Designing a minibinder against a GntR family regulator

The starting design is a helical minibinder of 77 residues, and modelling cannot settle on how it sits against its target, a GntR family transcriptional regulator from Bryobacterales. All structures and binding outcomes here come from computation, not measurement.

Target sequence: MSAQAKPGKDSVLRARSFREELVIYLQQDIITGVSQPGQRIVERELIARFGVSSIPVREALQDLESRGLLTRKLNHGYTVVQLTYEDAQRICELRRLLEPKVVQWAAERITGEEIEGLERQLEQFDETVRGGDMAAFFHADLLFHRLIWQASGNPYAAKALESSMGPLFAAGLARNERDTKAEKAAAIDRPAEVEKHRRMMRAIKAGDGERAARELLEIAAGFERQFQRDE

Starting binder: DEIAELERRIAARNESLRRQIAAVEAQIQAYEDAGEGSEDNEPYVRLRNRLGFLRMELHRSEVLGARRLRSLRRRAA

Modelled complex:
Amino acid sequence: MSAQAKPGKDSVLRARSFREELVIYLQQDIITGVSQPGQRIVERELIARFGVSSIPVREALQDLESRGLLTRKLNHGYTVVQLTYEDAQRICELRRLLEPKVVQWAAERITGEEIEGLERQLEQFDETVRGGDMAAFFHADLLFHRLIWQASGNPYAAKALESSMGPLFAAGLARNERDTKAEKAAAIDRPAEVEKHRRMMRAIKAGDGERAARELLEIAAGFERQFQRDE
Amino acid sequence: DEIAELERRIAARNESLRRQIAAVEAQIQAYEDAGEGSEDNEPYVRLRNRLGFLRMELHRSEVLGARRLRSLRRRAA
């Protein structure tokens, strides 16, 4: 029976498939705040809670570290990256320098199929306004930007943005929840934010990279205000 | 109302996930009771992986559902 000659194939498929799903799951938890910035991620607790084996858990944690979402401290395991005020400012500086170029490249190269994907993600983003869930709003916002980065034709620039923007968005969500408790007037105008993204998408769809970059900078400036001290 | 509808949707999804978890747990237990709960037993390993995935789905559904409800209640107040 030739089927018995491939027991290792099932092991490879199992490790690849389950490890990949675990990475996606944990990344979503971090970005949506289920796992909070600064929270310790204990391998044994994941194994016990979900009934999963140790190898794919270790590989997923290592992968998340390489993506900038976890940091490993000697003898303490992994923690969810927690950005200082200055860290967030430095990432915002990187964003202002790099993301406008990435958006311009996307406008020059984006395919009709990729435009359809952006439209679907924008609809999902708009739906989060009606749902009233700020974590879903931030996550849908990040996913919209990620699609643009992936359409840029520069995988190195896309990877650089992915590794920094996940932690930045998680920090923005945490800051927003804190500020809402203190000041209701600082609440994000979510319909207006979706409209800014819609304008950027229209520019990308028209192939107008310069306008798309300008709309991106307005979006980024608005997002960056969440990290401004009372100065 | 919108809050009550969201509560029902979350409860229905969580209940469905709990039923699926219980069914998979029972299948896993049957393999273990028969002495067939080995890492070399492909059907058993697939059930264990499915259980892990279902538990992750339930945990996420519970946490995000709670966040959505808190957000809507704050808006209604």

Each variant is built on the best design so far, the incumbent, and compared with it. All the mutations lie in the binder's second helix.

1. Problem: The starting design offers no reliable contacts for binder R48 or M56. Do R48S and M56Q render it less effective at binding? Solution: Yes, it is predicted to be less effective. The mutations remove a positive charge and a hydrophobic side chain, but placement stays uncertain, so contacts cannot explain the decline.

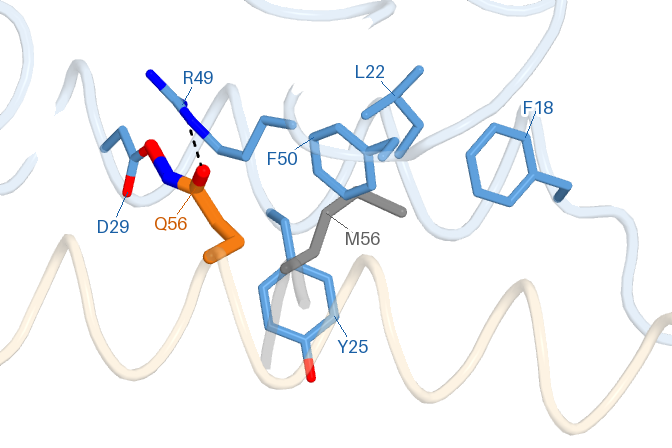
M56Q near target F18, L22, Y25 and F50, with the old side chain gray, the new one orange and target residues blue. The close-ups each come from a single predicted structure, whose polar contacts are dashed; the discussion ignores those that don't recur across predictions.

2. Problem: Binder R60 and R75 have no established partners. What do R60Y and R75S do to binding? Solution: They impair it in the model. The variant gives up two arginines and finds no dependable position, and neither mutation can be singled out.

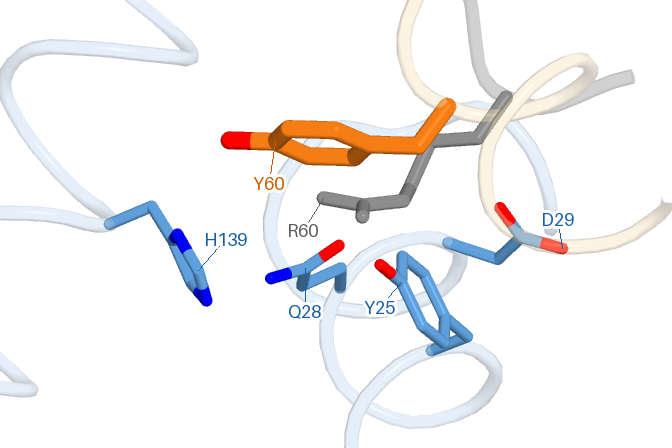
R60Y near target Y25, Q28 and D29.

3. Problem: How does R75Q alone, at the same unplaced arginine, compare with the incumbent? Solution: It probably matches it in predicted binding, and is not kept. The binder remains unplaced, and this charge appears dispensable here.

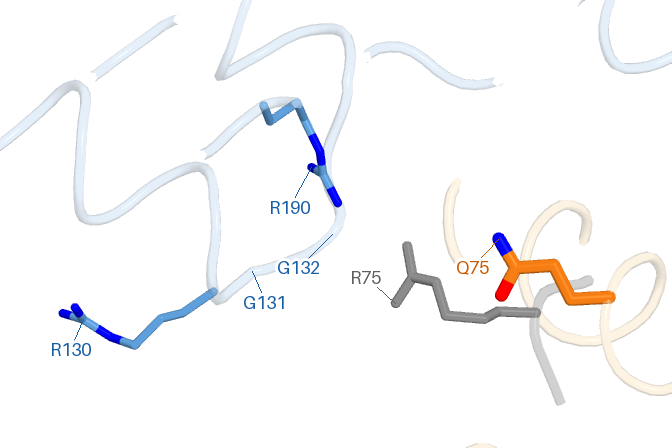
R75Q near target R130, G131 and G132.

4. Problem: Binder R68 has no known contact. Would reversing its charge with R68E be a gain or a loss? Solution: Neither, by prediction. With no trustworthy pose, this says little about the charge a docked binder needs.

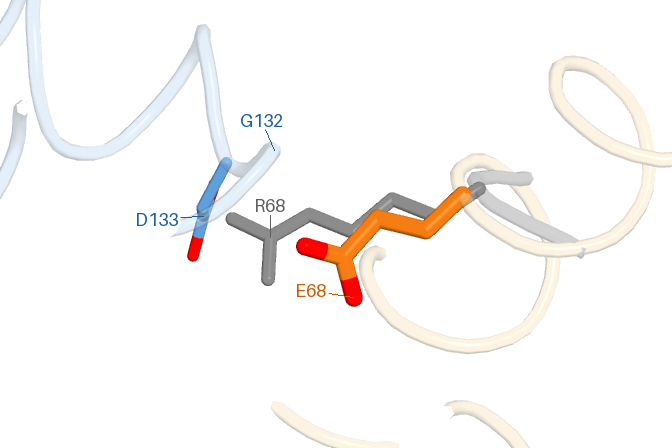
R68E near target G132 and D133, with the old binder overlaid on the new pose.

5. Problem: Binder R55 and E57 also lack assigned partners. Do R55K and E57K make the binder less effective? Solution: No, it is modelled as about equally effective. One mutation conserves charge and the other reverses it, yet no clear interface emerges.

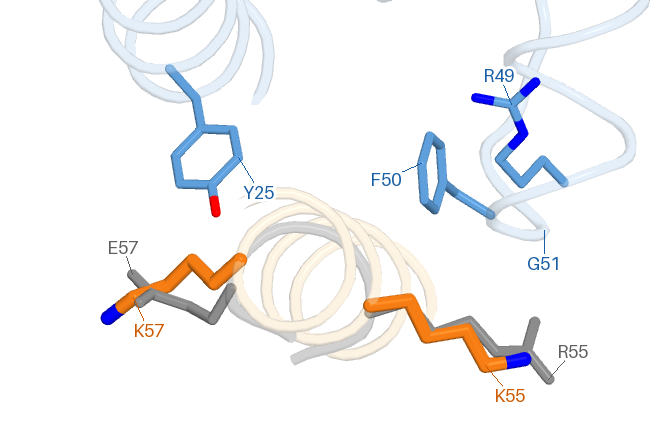
R55K and E57K near target Y25, R49 and F50.

6. Problem: With the contacts of binder L51 and R67 unresolved, what do L51M and R67K do to binding? Solution: They have essentially no predicted effect. Both preserve the side chain's character, and placement is still uncertain. The starting design remains the incumbent.

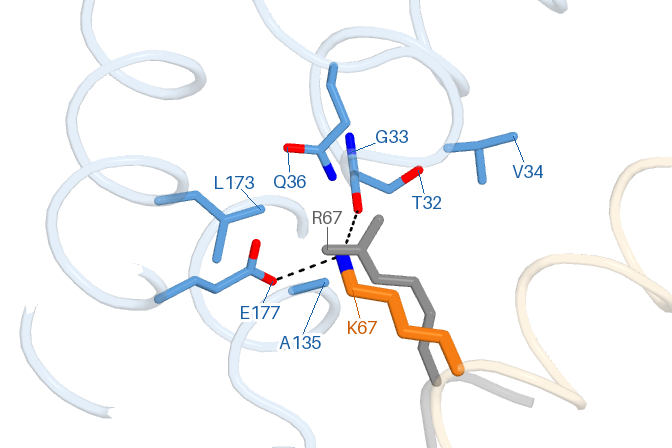
R67K near target T32, G33, V34 and E177.

7. Problem: Binder L64 has no defined partner. How does L64Y compare with the incumbent? Solution: It probably outperforms it in predicted binding and becomes the incumbent. A credible pose appears, with Y64 resting against target Q28, T32 and V34 and hydrogen bonding to D29, T32 and the Q28 backbone. A ring tipped with a hydroxyl plausibly suits this partly polar patch.

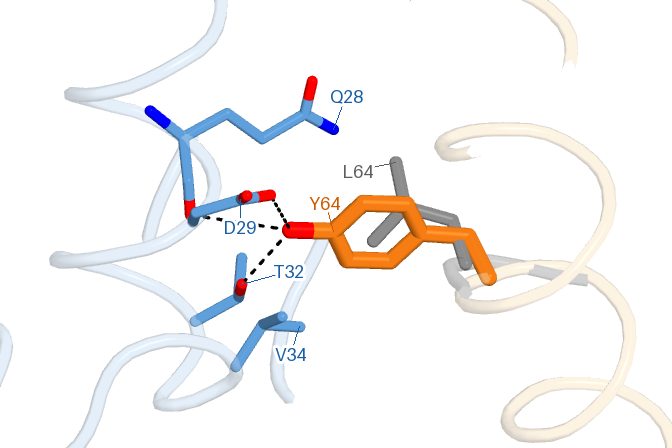
L64Y with target Q28, D29, T32 and V34.

8. Problem: Binder H59 now lies against target Y25 and hydrogen bonds to Y25 and D29. Would H59L be a gain or a loss? Solution: A large predicted loss, and the pose becomes unreliable. Leucine cannot form those bonds, so this arrangement likely depends on a polar side chain here.

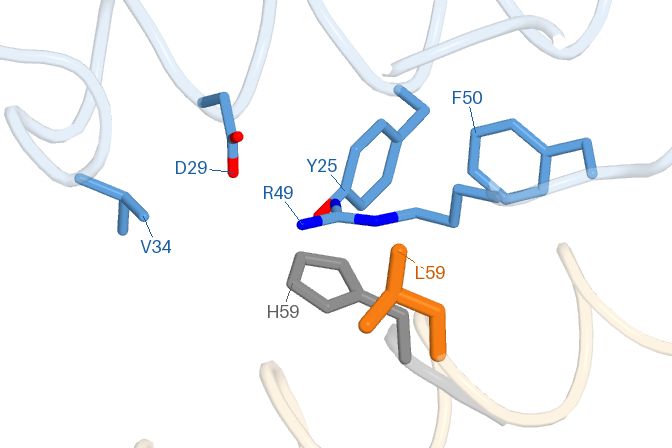
H59L near target Y25, D29 and V34.

9. Problem: Alongside H59's bonds, binder R60 hydrogen bonds to target Q28. Do H59L and R60Q together make the binder less effective? Solution: Yes, far less effective in the model, with no settled pose. H59L alone does as much, so we learn only that R60Q does not rescue it.

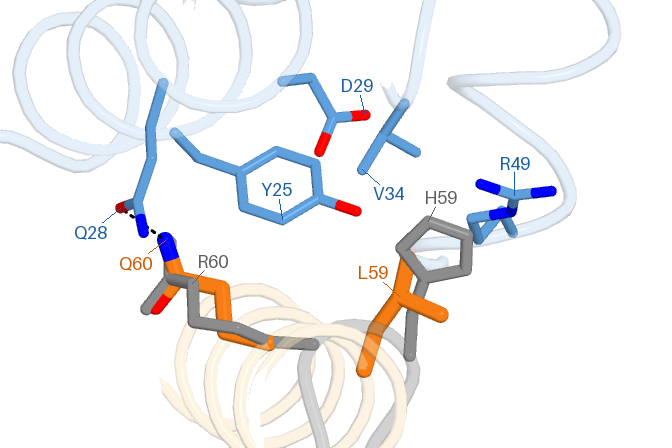
H59L and R60Q near target Y25, Q28 and D29.

10. Problem: Binder F53 only grazes target F18. What does F53Y do to binding? Solution: Little or nothing, by prediction, and it is not kept. Y53 brushes target F18 and E21, probably too lightly for the added hydroxyl to matter.

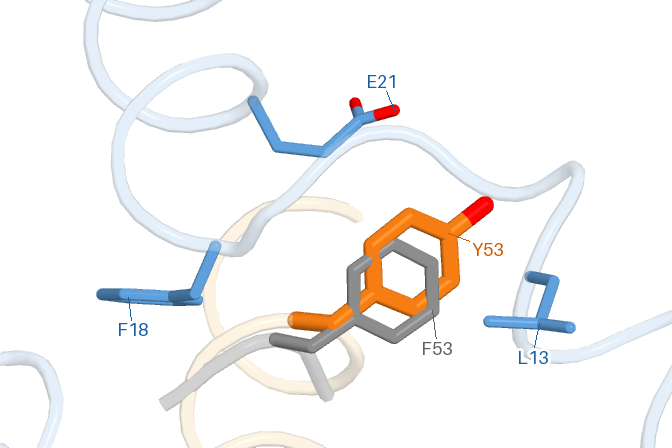
F53Y with target L13, F18 and E21.

11. Problem: Binder Y64 touches target Q28, D29, T32 and V34, while binder R67 hydrogen bonds to the target's T32 backbone. How do Y64Q and R67M compare with the incumbent? Solution: They probably underperform it, by a wide predicted margin, and the binder loses its defined position. Glutamine lacks the ring's packing surface and methionine cannot donate the hydrogen bond, so either could be responsible.

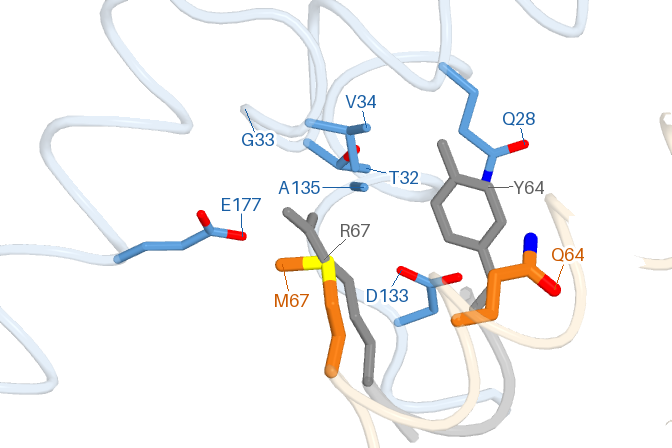
Y64Q and R67M near target Q28, T32, V34 and E177.

12. Problem: Binder H59 bonds to target Y25 and D29, and binder Y64 to target Q28, D29 and T32. Would H59K with Y64L be a gain or a loss? Solution: A large predicted gain, and both are carried forward. The pose shifts: K59 leans on target V34, and L64 on T32 and V34. Binder F53 now nestles against target L22, Y25 and F50, while binder R55 leaves target F50 and binder M56 leaves target F18 and E21. Because Y64L restores the original leucine, H59K alone separates this design from the start. Lysine seems to favor an arrangement that buries F53 better.

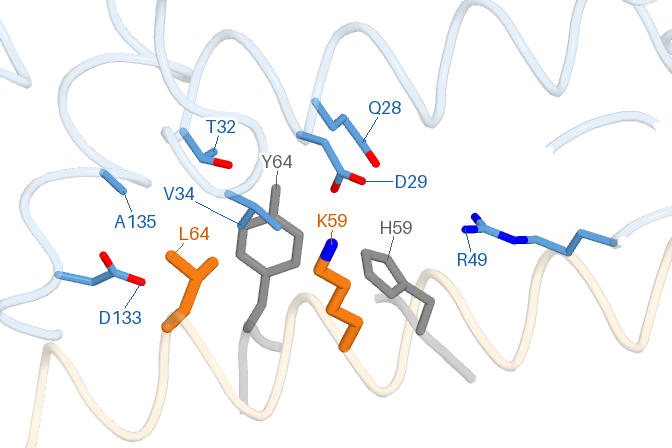
H59K and Y64L with target Q28, D29, T32 and V34.

13. Problem: Binder R48 skims target A48, R49, F50 and G51, and binder N49 rests on target F18. Do R48K and N49M make the binder less effective? Solution: No, it is predicted to be more effective, and both join the incumbent. K48 only brushes target R49 and F50, while M49 reaches target V52 as well as F18. Methionine's nonpolar chain is the likelier contributor, though neither mutation is tested alone.

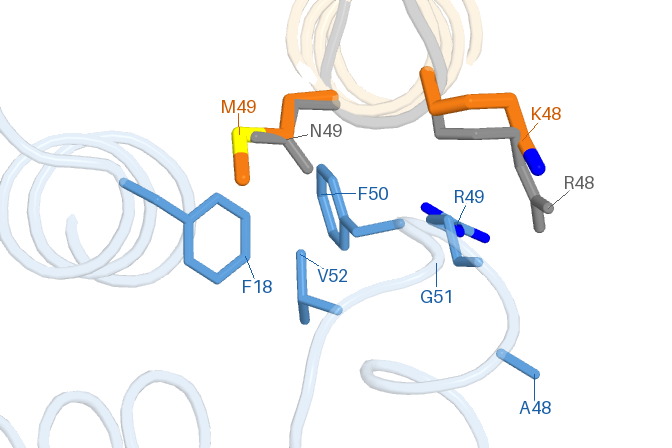
R48K and N49M with target F18, R49, F50 and V52.

14. Problem: Binder M49 sits against target F18 and V52, and binder R55 has no lasting contact. What do M49E and R55K do to binding? Solution: They sharply impair it in the model. E49 keeps target F18 but loses V52, and K55 finds no regular partner. A carboxylate on this greasy patch is the probable cost, although R55K may contribute.

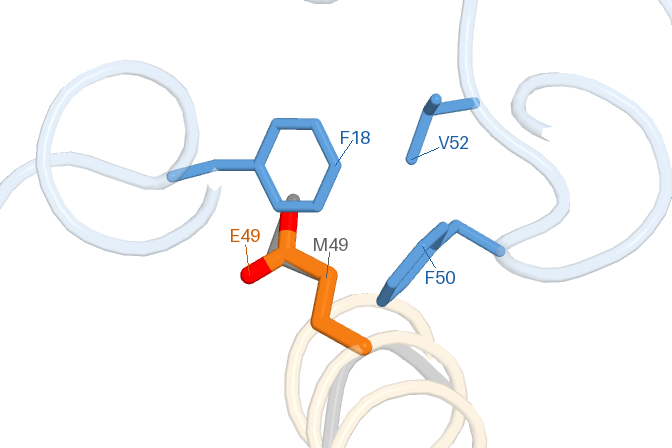
M49E with target F18, F50 and V52.

15. Problem: Binder F53 presses on target F18, E21, L22, Y25 and F50. Binder R60 forms a salt bridge with target D29, hydrogen bonds to Q28 and the Y25 backbone, and lies along Q28 and V34. How do F53I and R60Q compare with the incumbent? Solution: They probably fall far below it in predicted binding, and no reliable pose survives. Isoleucine lacks the broad ring and glutamine lacks the charge, but their effects cannot be separated.

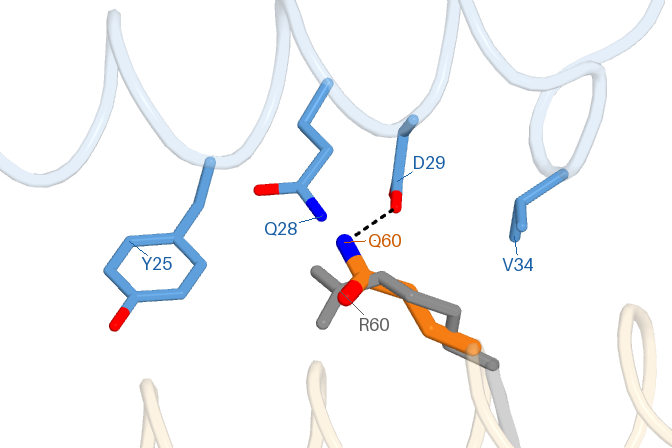
R60Q near target Y25, Q28, D29 and V34.

16. Problem: In the incumbent, binder K59 has no persistent contact, and binder L64 meets target T32, V34 and A135. Would K59L with L64Y be a gain or a loss? Solution: A large predicted loss. L59 stays unengaged and Y64 touches the same residues as leucine, but binder R68 loses its hydrogen bond to the target's G131 backbone. The bulkier ring may displace the helix, or the lysine's charge may matter indirectly. The contacts do not fully explain the drop.

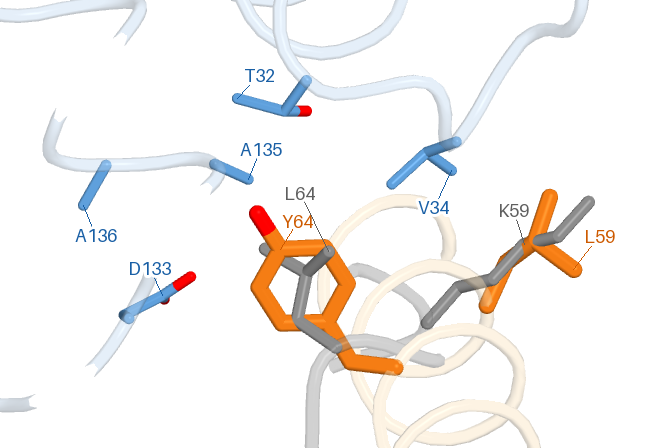
K59L and L64Y with target T32, V34, D133 and A135.

The best design is variant 13, carrying R48K, N49M and H59K. It has a confidently modelled interface and is predicted to bind far better than the start.

Final binder: DEIAELERRIAARNESLRRQIAAVEAQIQAYEDAGEGSEDNEPYVRLKMRLGFLRMELKRSEVLGARRLRSLRRRAA

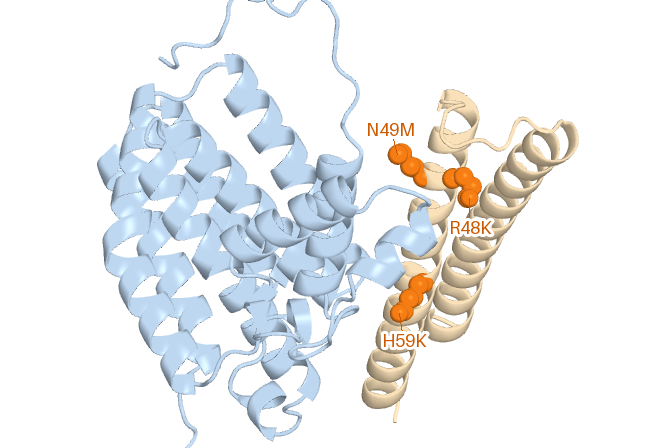
The whole final complex, with the target pale blue, the binder pale orange and side chains that differ from the start as orange spheres.

For this target, the predictions favor a helix with a hydrophobic stretch followed by arginines. Binder M49, F53 and M56 cover the patch formed by target F18, L22, Y25, L26, F50 and V52, suggesting flexible nonpolar chains around an aromatic ring at 53. Binder E57 also rests on target Y25. Further along, binder V63 and L64 supply compact nonpolar surfaces against target V34, with L64 also meeting T32 and A135.

The arginines provide the polar contacts. Binder R60 pairs with target D29, binder R67 with target E177 and the T32 and G33 backbone, and binder R68 with the target's G131 backbone. Lysine is favored at binder position 59 despite having no steady partner.

The predictions argue against leucine at 59 and, on evidence from paired mutations only, against an acid at 49, losing the ring at 53 or replacing R60. Tyrosine at 64 helps the starting design but belongs to a losing pair after the pose shifts, so its value may depend on how the helix sits.